User: A methionine at the very start of the target chain, on a loop beside two helices, marks this site on bacterial exodeoxyribonuclease 7 small subunit. The binder is an antibody Fv.

Target: MAGKGKEPSFEEALKQLETVVARLESGEAPLEESIRLFEEGMRLSGVCRKRLDEADRKIELLLRKPGGVSHETEDESDLPGKDE

Starting design: VH: EVQLQESGPSLVKPSQTLSLTCSVTGDSITSGSVSWIRKFPGNKLEYMGYIDDDDDTDYHPSLKSRISITRDTSKNQHYLQLSSVTTEDTATYYCANIRTNYWGEGTLVTVSA VL: DIVLTQSPATLSVTPGDSVSLSCRASQSVVIQVHWYQQKSHESPRLLIKYADMLTSGIPSRFSGSGSGTDFTLSINSVETEDFGMYFCQQTIDDIETFGGGTKLEIK

Modelled complex:
């Protein structure tokens, strides 16, 4: 994707990870390509973890507000430089 | 909802600097990443570079010595400058936010003596 | 540079046919292939990201597959608005090369 910008969203990274895993599970890739697929899977898993950690911190902030549940919701699915 | 529009001269002489403006308008204006892509005669596409909302740029390696992409957030405008042009730079130039799939209409720039 | 070879150069079909367009890379690009459509007198638009992810707003008759060096764009039941040029692009390296394109035209 030309000028793909910042890291993908959790949902986009997860979809990419699913594609990588499906290719690995097919058993059709040669060893060298399987290594490249595995490396990409590890990178995408890291992105997913990072996005989950960000979501957890946001939930923690909401739970600390007076009255508990807040009507203020932040949408983090598309960061600046949007991924999708 | 979002519109991009390229503007600038349609004819540029060799050795001059090609300067284009990409204006971003619409219901929900964003200052997200804007990419520049060009299409040569013969249907060949080339990614030129981008600028993001942190003013970080990325340039095609073959263009690094003569390309500059900048923006003015107060005007919602992005600028492409390509110096020392030759006839090989004749192309249709597009600005786009690829992630949202919004593209300008493109502007043909001819480099000719 | 990574060369992307698209085949066939031209594909002539009747609306309602299902077609497959090929993109072959000179070296592995893992899953970092993207597909664009450009209709006559229009700007390009992104169809498929990362080999098989359909872009928002793109009809579900479009799909992608492949990894490594061999990638396919499929159109199930071609519609009259689908005729035009199709390009693949790799983003594994900074050059981000495009293929030469496939022209989909009416038979």
């Amino acid at each position: 994707m030309a000028g793909k910008g910042k890291e993908p969203s959790f949902e986009e990274a997860l979809k990419q990870l699913e594609t990588v895993v499906a290719r690995l599970e097919s058993g059709e890739a040669p060893l060298e390509e399987s290594i490249r697929l595995f490396e990409e899977g590890m990178r995408l898993s890291g992105v997913c973890r990072k996005r989950l950690d960000e979501a957890d911190r946001k939930i923690e902030l909401l739970l600390r507000k007076p009255g508990g549940v807040s009507h203020e919701t932040e949408d983090e699915s598309d960061l600046p430089g949007k991924d999708e | 909802e979002v519109q991009l529009q390229e503007s600038g001269p349609s004819l540029v002489k060799p050795s001059q600097t090609l300067s284009l403006t990409c204006s971003v308008t619409g219901d929900s204006i964003t200052s997200g990443s804007v990419s520049w892509i060009r299409k040569f005669p013969g249907n060949k596409l080339e990614y030129m570079g981008y600028i993001d909302d942190d003013d970080d740029t990325d340039y095609h390696p073959s263009l690094k010595s003569r390309i500059s992409i900048t923006r003015d957030t107060s005007k919602n405008q992005h600028y492409l400058q390509l110096s020392s042009v030759t006839t090989e730079d004749t192309a249709t130039y597009y600005c786009a936010n690829i992630r949202t799939n919004y593209w300008g209409e493109g502007t043909l720039v001819t480099v000719s003596a | 540079d990574i060369v992307l070879t698209q085949s066939p150069a031209t594909l002539s079909v009747t609306p309602g046919d299902s077609v497959s367009l090929s993109c072959r890379a000179s070296q592995s690009v893992v899953i970092q292939v993207h597909w664009y459509q450009q209709k006559s007198h229009e700007s390009p638009r992104l169809l498929i990201k990362y080999a098989d992810m359909l872009t928002s707003g793109i009809p579900s008759r479009f799909s992608g597959s492949g990894s490594g060096t061999d990638f396919t764009l499929s159109i199930n039941s071609v519609e009259t608005e689908d005729f035009g040029m199709y390009f693949c692009q790799q983003t594994i390296d900074d050059i981000e090369t495009f293929g030469g394109g496939t022209k989909l035209e009416i038979k």

How do they meet?

Reply: Every structure and outcome here comes from computation, with no affinity measured. Numbering is sequential along the heavy chain (HC) and light chain (LC), and unprefixed residues in contacts are the target's. LC Q89 touches that methionine, M1, HC D53 and HC D54 pair with K6, and CDR-L1 and CDR-L2 lie along the helices.

User: What about HC S33W in CDR-H1 with LC D52N in CDR-L2?

Reply: Predicted binding is essentially unchanged, so neither is kept. The tryptophan only grazes G5 and K6, where serine had no stable contact. Asparagine retains aspartate's hydrogen bond to T19, which apparently needs no charge.

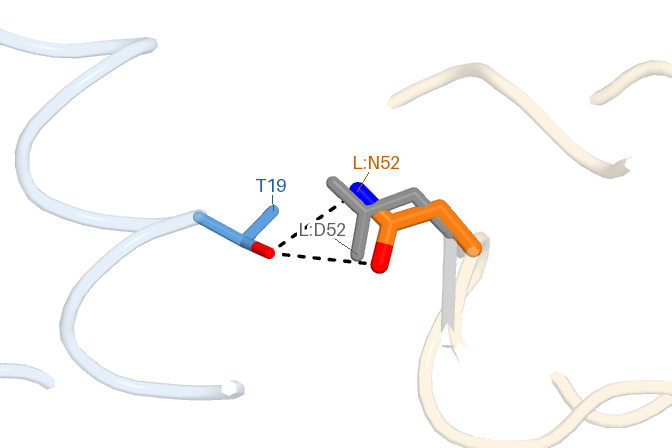
LC D52N beside target T19, with the old side chain gray, the new one orange and target residues blue. Dashes in these pictures mark polar contacts in a single prediction; the text counts only contacts that most of the models share.

User: And HC R99Y in CDR-H3 with LC I31F in CDR-L1?

Reply: These are predicted to impair binding, and no reliable pose emerges. HC R99 only brushed K6, whereas LC I31 nestled against Q16, T19 and V20. A ring may not fit there, though either mutation could be responsible.

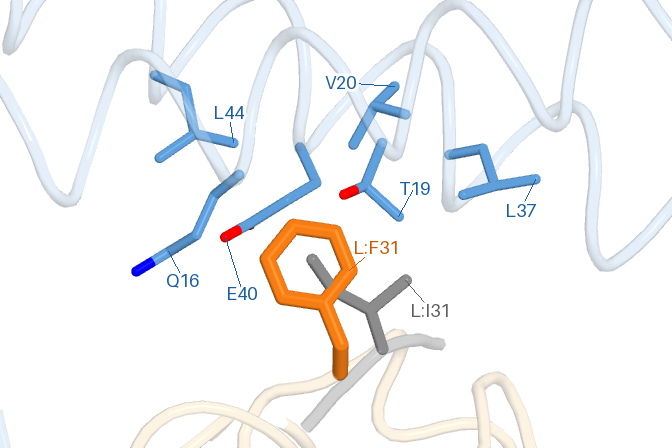
LC I31F with target Q16, T19, V20, L37, E40 and L44.

User: Take HC I98T and HC R99D in CDR-H3, plus LC Q32Y in CDR-L1.

Reply: Predicted binding is improved, making this variant the current lead. Tyrosine lies against E40 and hydrogen-bonds to it, where glutamine hardly reached. Threonine trades a glancing touch on M1 for packing on K4. Aspartate makes no lasting contact but removes a positive charge near a lysine-rich loop. The credit cannot be divided.

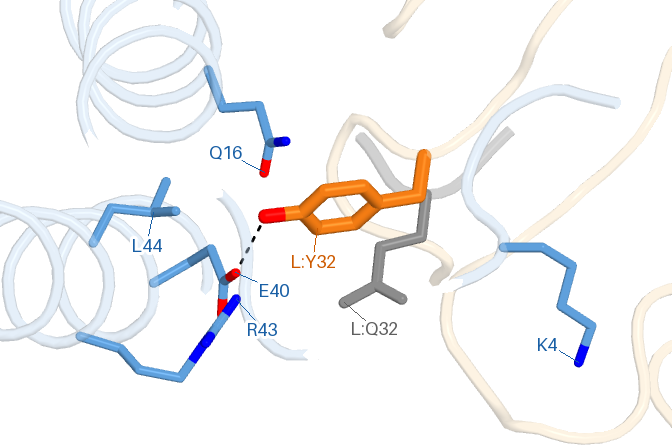
LC Q32Y with target K4, Q16, E40, R43 and L44.

User: What do LC M53Q in CDR-L2 and LC I92E in CDR-L3 add?

Reply: They are predicted to be advantageous, and both join the current lead. Glutamine keeps methionine's packing on K15 and adds a hydrogen bond to its backbone. LC 92, previously unengaged, bonds to K4 through its own backbone, so this does not establish a need for glutamate.

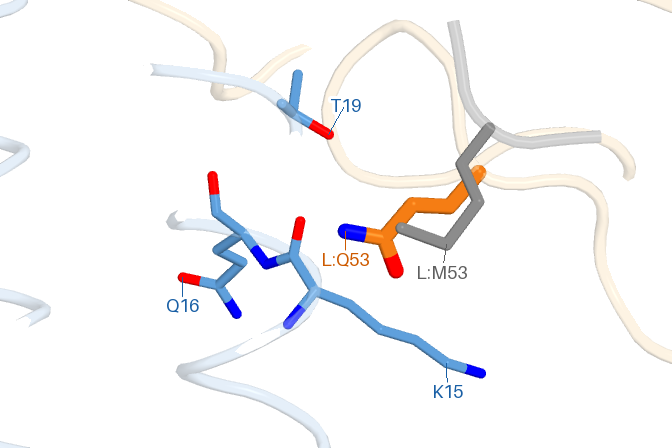
LC M53Q with target K15, Q16 and T19.

User: How about HC A96I in CDR-H3 and LC S28D in CDR-L1?

Reply: The pair is predicted to be tolerated, without displacing the current lead. Aspartate exchanges serine's hydrogen bond to E33 for a salt bridge with R36. Isoleucine loses alanine's contact with M1, which shifts toward LC residues. Gains and losses may cancel.

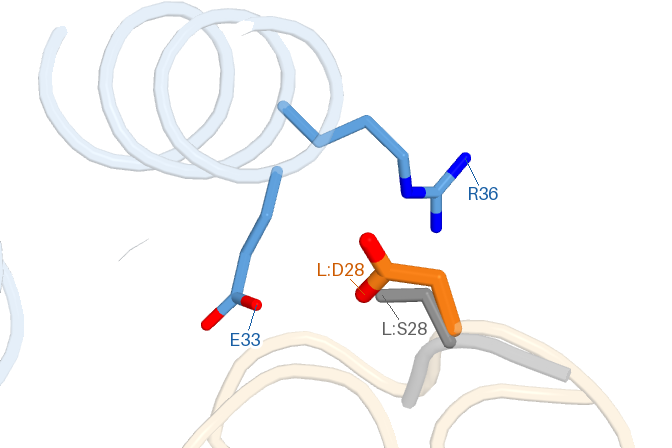
LC S28D with target E33 and R36.

User: And HC D53S in CDR-H2 with LC T91R in CDR-L3?

Reply: Predicted binding is reduced. LC T91 packed on G3 and made a backbone hydrogen bond to K4, but arginine merely skims M1 and G3, perhaps being too long and positive for this loop. Serine gives up a faint K6 contact, and M1 loses HC packing.

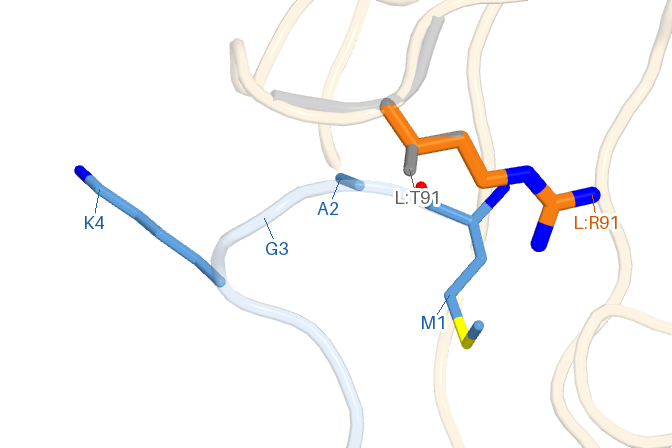
LC T91R with target M1, A2, G3 and K4.

User: What about LC Y50T in CDR-L2 with LC T91S?

Reply: This variant is predicted to improve binding and becomes the current lead. The smaller side chains still touch Q16 and G3, respectively. Although LC 91 loses its bond to K4, HC Y47 gains one, and LC Q89 and LC E96 pack on M1. Less bulk may let the loop settle.

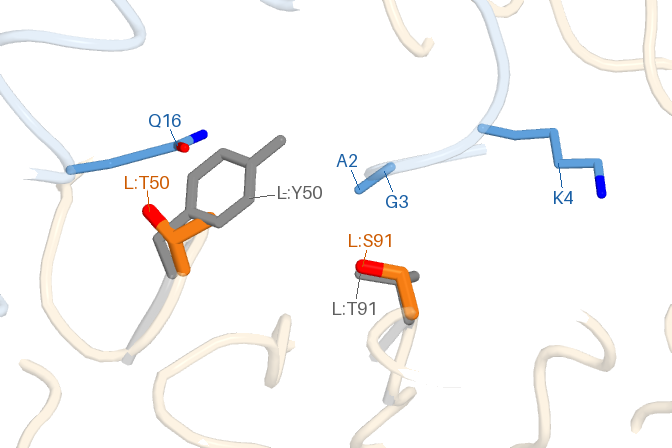
LC Y50T and LC T91S with target A2, G3, K4 and Q16.

User: Consider LC S28P and LC I31Y, both in CDR-L1.

Reply: They are predicted to be severely damaging, leaving no trustworthy pose. Proline cannot reproduce serine's hydrogen bond to E33, and tyrosine again puts a ring where isoleuc­ine met V20. Either could disrupt the fit.

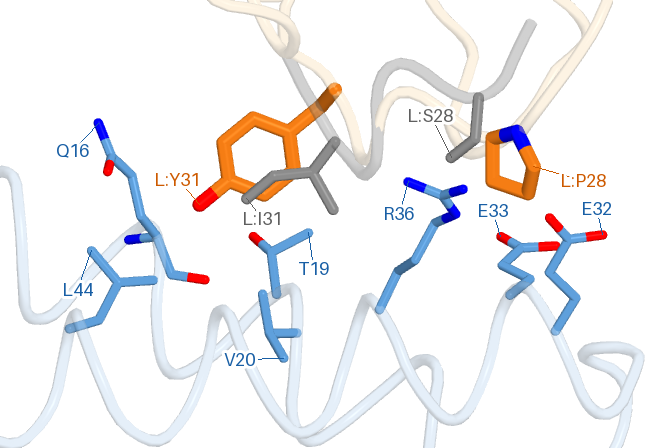
LC I31Y and LC S28P with target Q16, T19, V20, E32, E33, R36 and L44.

User: What of LC I31L with HC Y50Q in CDR-H2?

Reply: Predicted binding is sharply reduced. Leucine keeps T19 and V20 but loses Q16, and neighboring LC V30 leaves L37, suggesting that isoleucine's branching matters. Glutamine still packs on K4 as tyrosine did, but HC Y47's bond to K4 disappears, so the HC mutation may share the blame.

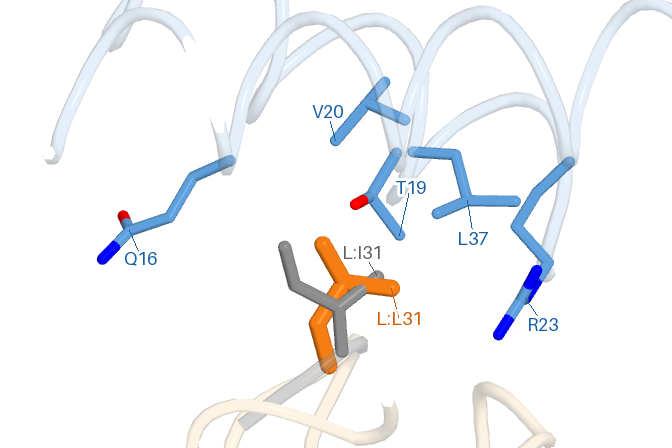
LC I31L with target Q16, T19, V20, R23 and L37.

User: And LC V30W, LC A51H and LC Q89I, one in each LC CDR?

Reply: Together they are predicted to impair binding greatly, with no dependable pose. Valine sat against L37 and E40, and alanine just reached T19, so larger replacements may crowd the helices. Isoleucine also lacks the amide with which glutamine bonded to A2's backbone.

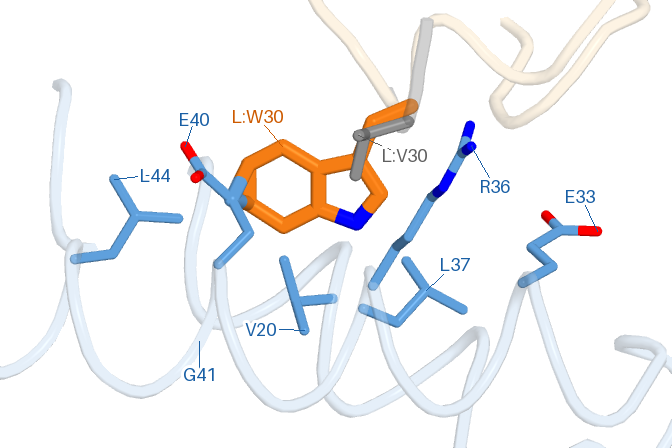
LC V30W with target V20, E33, R36, L37, E40, G41 and L44.

User: How do HC N101E in CDR-H3, LC T50Y and LC D52N fare?

Reply: Predicted binding is about the same, and the current lead stays. Glutamate loses asparagine's hydrogen bonds to the M1 and A2 backbone, while tyrosine adds one to Q16 and LC N52 holds T19. Tolerance of the returning tyrosine hints that LC T91S mattered more in the earlier pair.

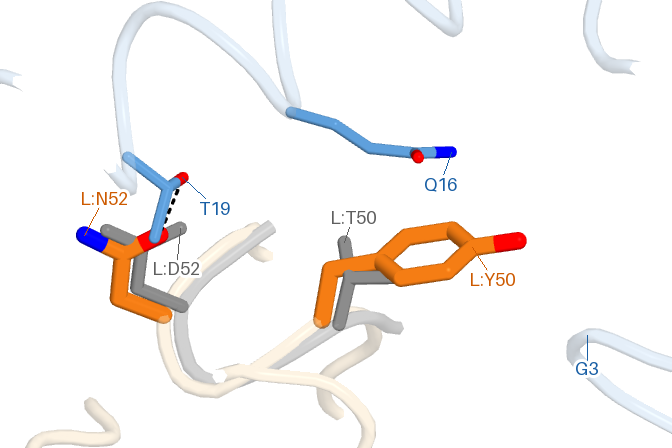
LC T50Y and LC D52N with target G3, Q16 and T19.

User: What about HC G32D and HC S33W in CDR-H1, with LC T50Y?

Reply: Predicted binding is reduced. HC 32 has no stable contact before or after, tryptophan just brushes M1, and LC 50 still meets Q16. Elsewhere, HC Y47 lets go of K4 and HC I37 of M1, suggesting an indirect disturbance.

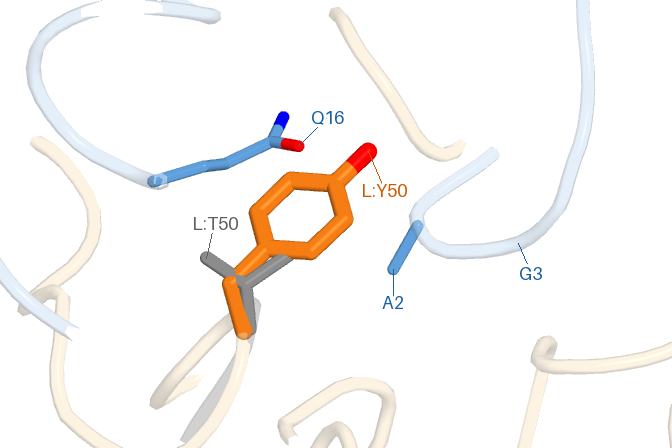
LC T50Y with target A2, G3 and Q16.

User: And that same HC pair with LC D52N instead?

Reply: This too is predicted to impair binding. The T19 bond survives and tryptophan packs on M1, but K4 loses HC Y47 and its salt bridge with HC D58. The shared HC pair is the likely cause, perhaps through lost glycine flexibility, since HC S33W was tolerated in an earlier background.

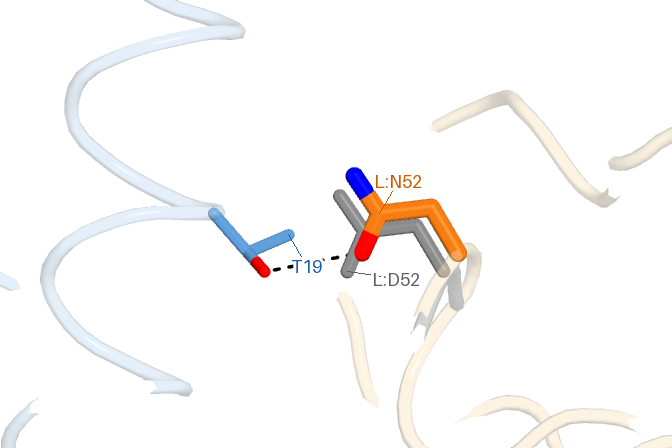
LC D52N beside target T19.

User: Take HC T98E, LC Y32N and LC T50Y.

Reply: The combination is predicted to be damaging. Glutamate keeps threonine's K4 packing and adds a bond to M1's backbone, and Q16 remains in contact. Asparagine at LC 32, however, seems too short to replace tyrosine's packing and hydrogen bond at E40.

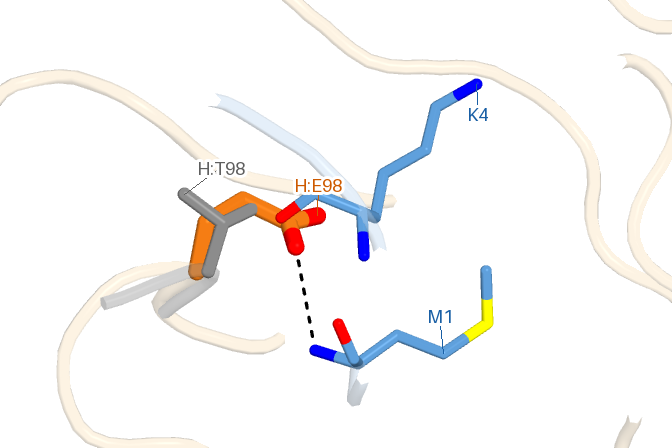
HC T98E with target M1 and K4.

User: What happens with LC S28L and LC S91L?

Reply: Predicted binding is greatly reduced. LC L28 spreads across E32, E33 and R36 but forfeits the E33 hydrogen bond. LC L91 still touches G3, yet HC I37 and HC Y47 lose M1, and HC Y47 its K4 bond. As with arginine, bulk at LC 91 may displace the loop.

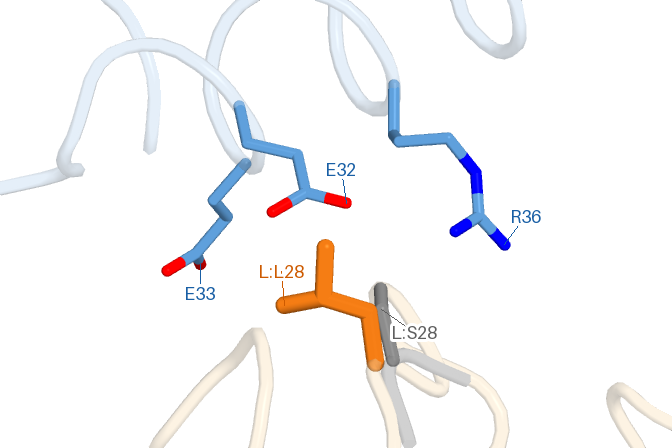
LC S28L with target E32, E33 and R36.

User: And LC Y32N with LC H34D, both in CDR-L1?

Reply: They are predicted to be strongly damaging. Asparagine again scarcely reaches E40. Aspartate swaps histidine's packing on A2 for a bond to M1's backbone, while M1 loses HC I37 and HC Y47. The new bond apparently cannot make up for those losses.

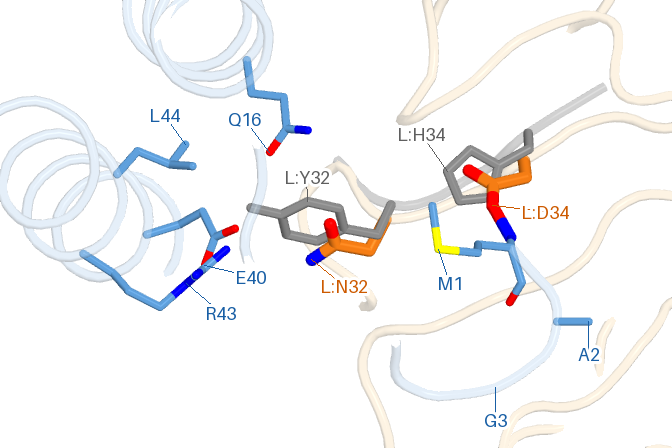
LC Y32N and LC H34D with target M1, A2, G3, Q16, E40, R43 and L44.

User: Which design comes out best overall?

Reply: The current lead, carrying HC I98T and R99D with LC Q32Y, Y50T, M53Q, T91S and I92E. Its predicted binding is much improved over the start, with moderate confidence in the modelled interface.

Final design: VH: EVQLQESGPSLVKPSQTLSLTCSVTGDSITSGSVSWIRKFPGNKLEYMGYIDDDDDTDYHPSLKSRISITRDTSKNQHYLQLSSVTTEDTATYYCANTDTNYWGEGTLVTVSA VL: DIVLTQSPATLSVTPGDSVSLSCRASQSVVIYVHWYQQKSHESPRLLIKTADQLTSGIPSRFSGSGSGTDFTLSINSVETEDFGMYFCQQSEDDIETFGGGTKLEIK

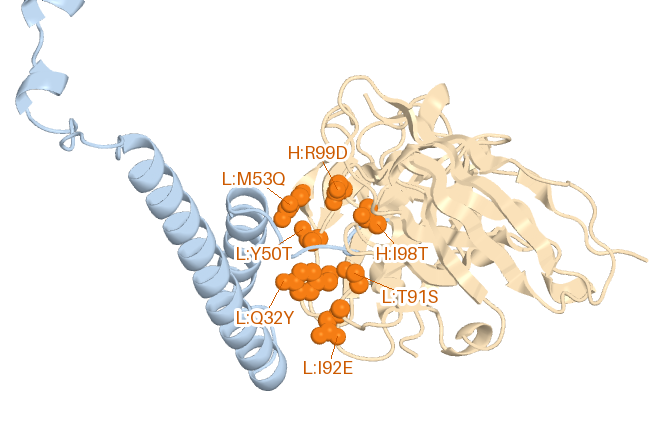
The final complex, target pale blue and binder pale orange, with side chains that differ from the start as orange spheres.

User: So what does this target want?

Reply: The predictions favor holding its N-terminal loop between the chains. M1 rests on hydrophobic HC I37, HC Y47 and LC F98, acidic HC D58 and LC E96 pair with K4, and a small residue at LC 91 lies against G3.

On the helices, they favor compact, branched LC V30 and LC I31, a long hydrogen-bonding tyrosine at LC 32 for E40, and polar residues at LC 28, 52 and 53. LC 50 accepts threonine or tyrosine.

Although these mutations all came in combinations, the predictions argue against rings at LC 30 or 31, leucine at LC 31, bulk at LC 91, shortening LC 32, and pairing HC G32D with HC S33W.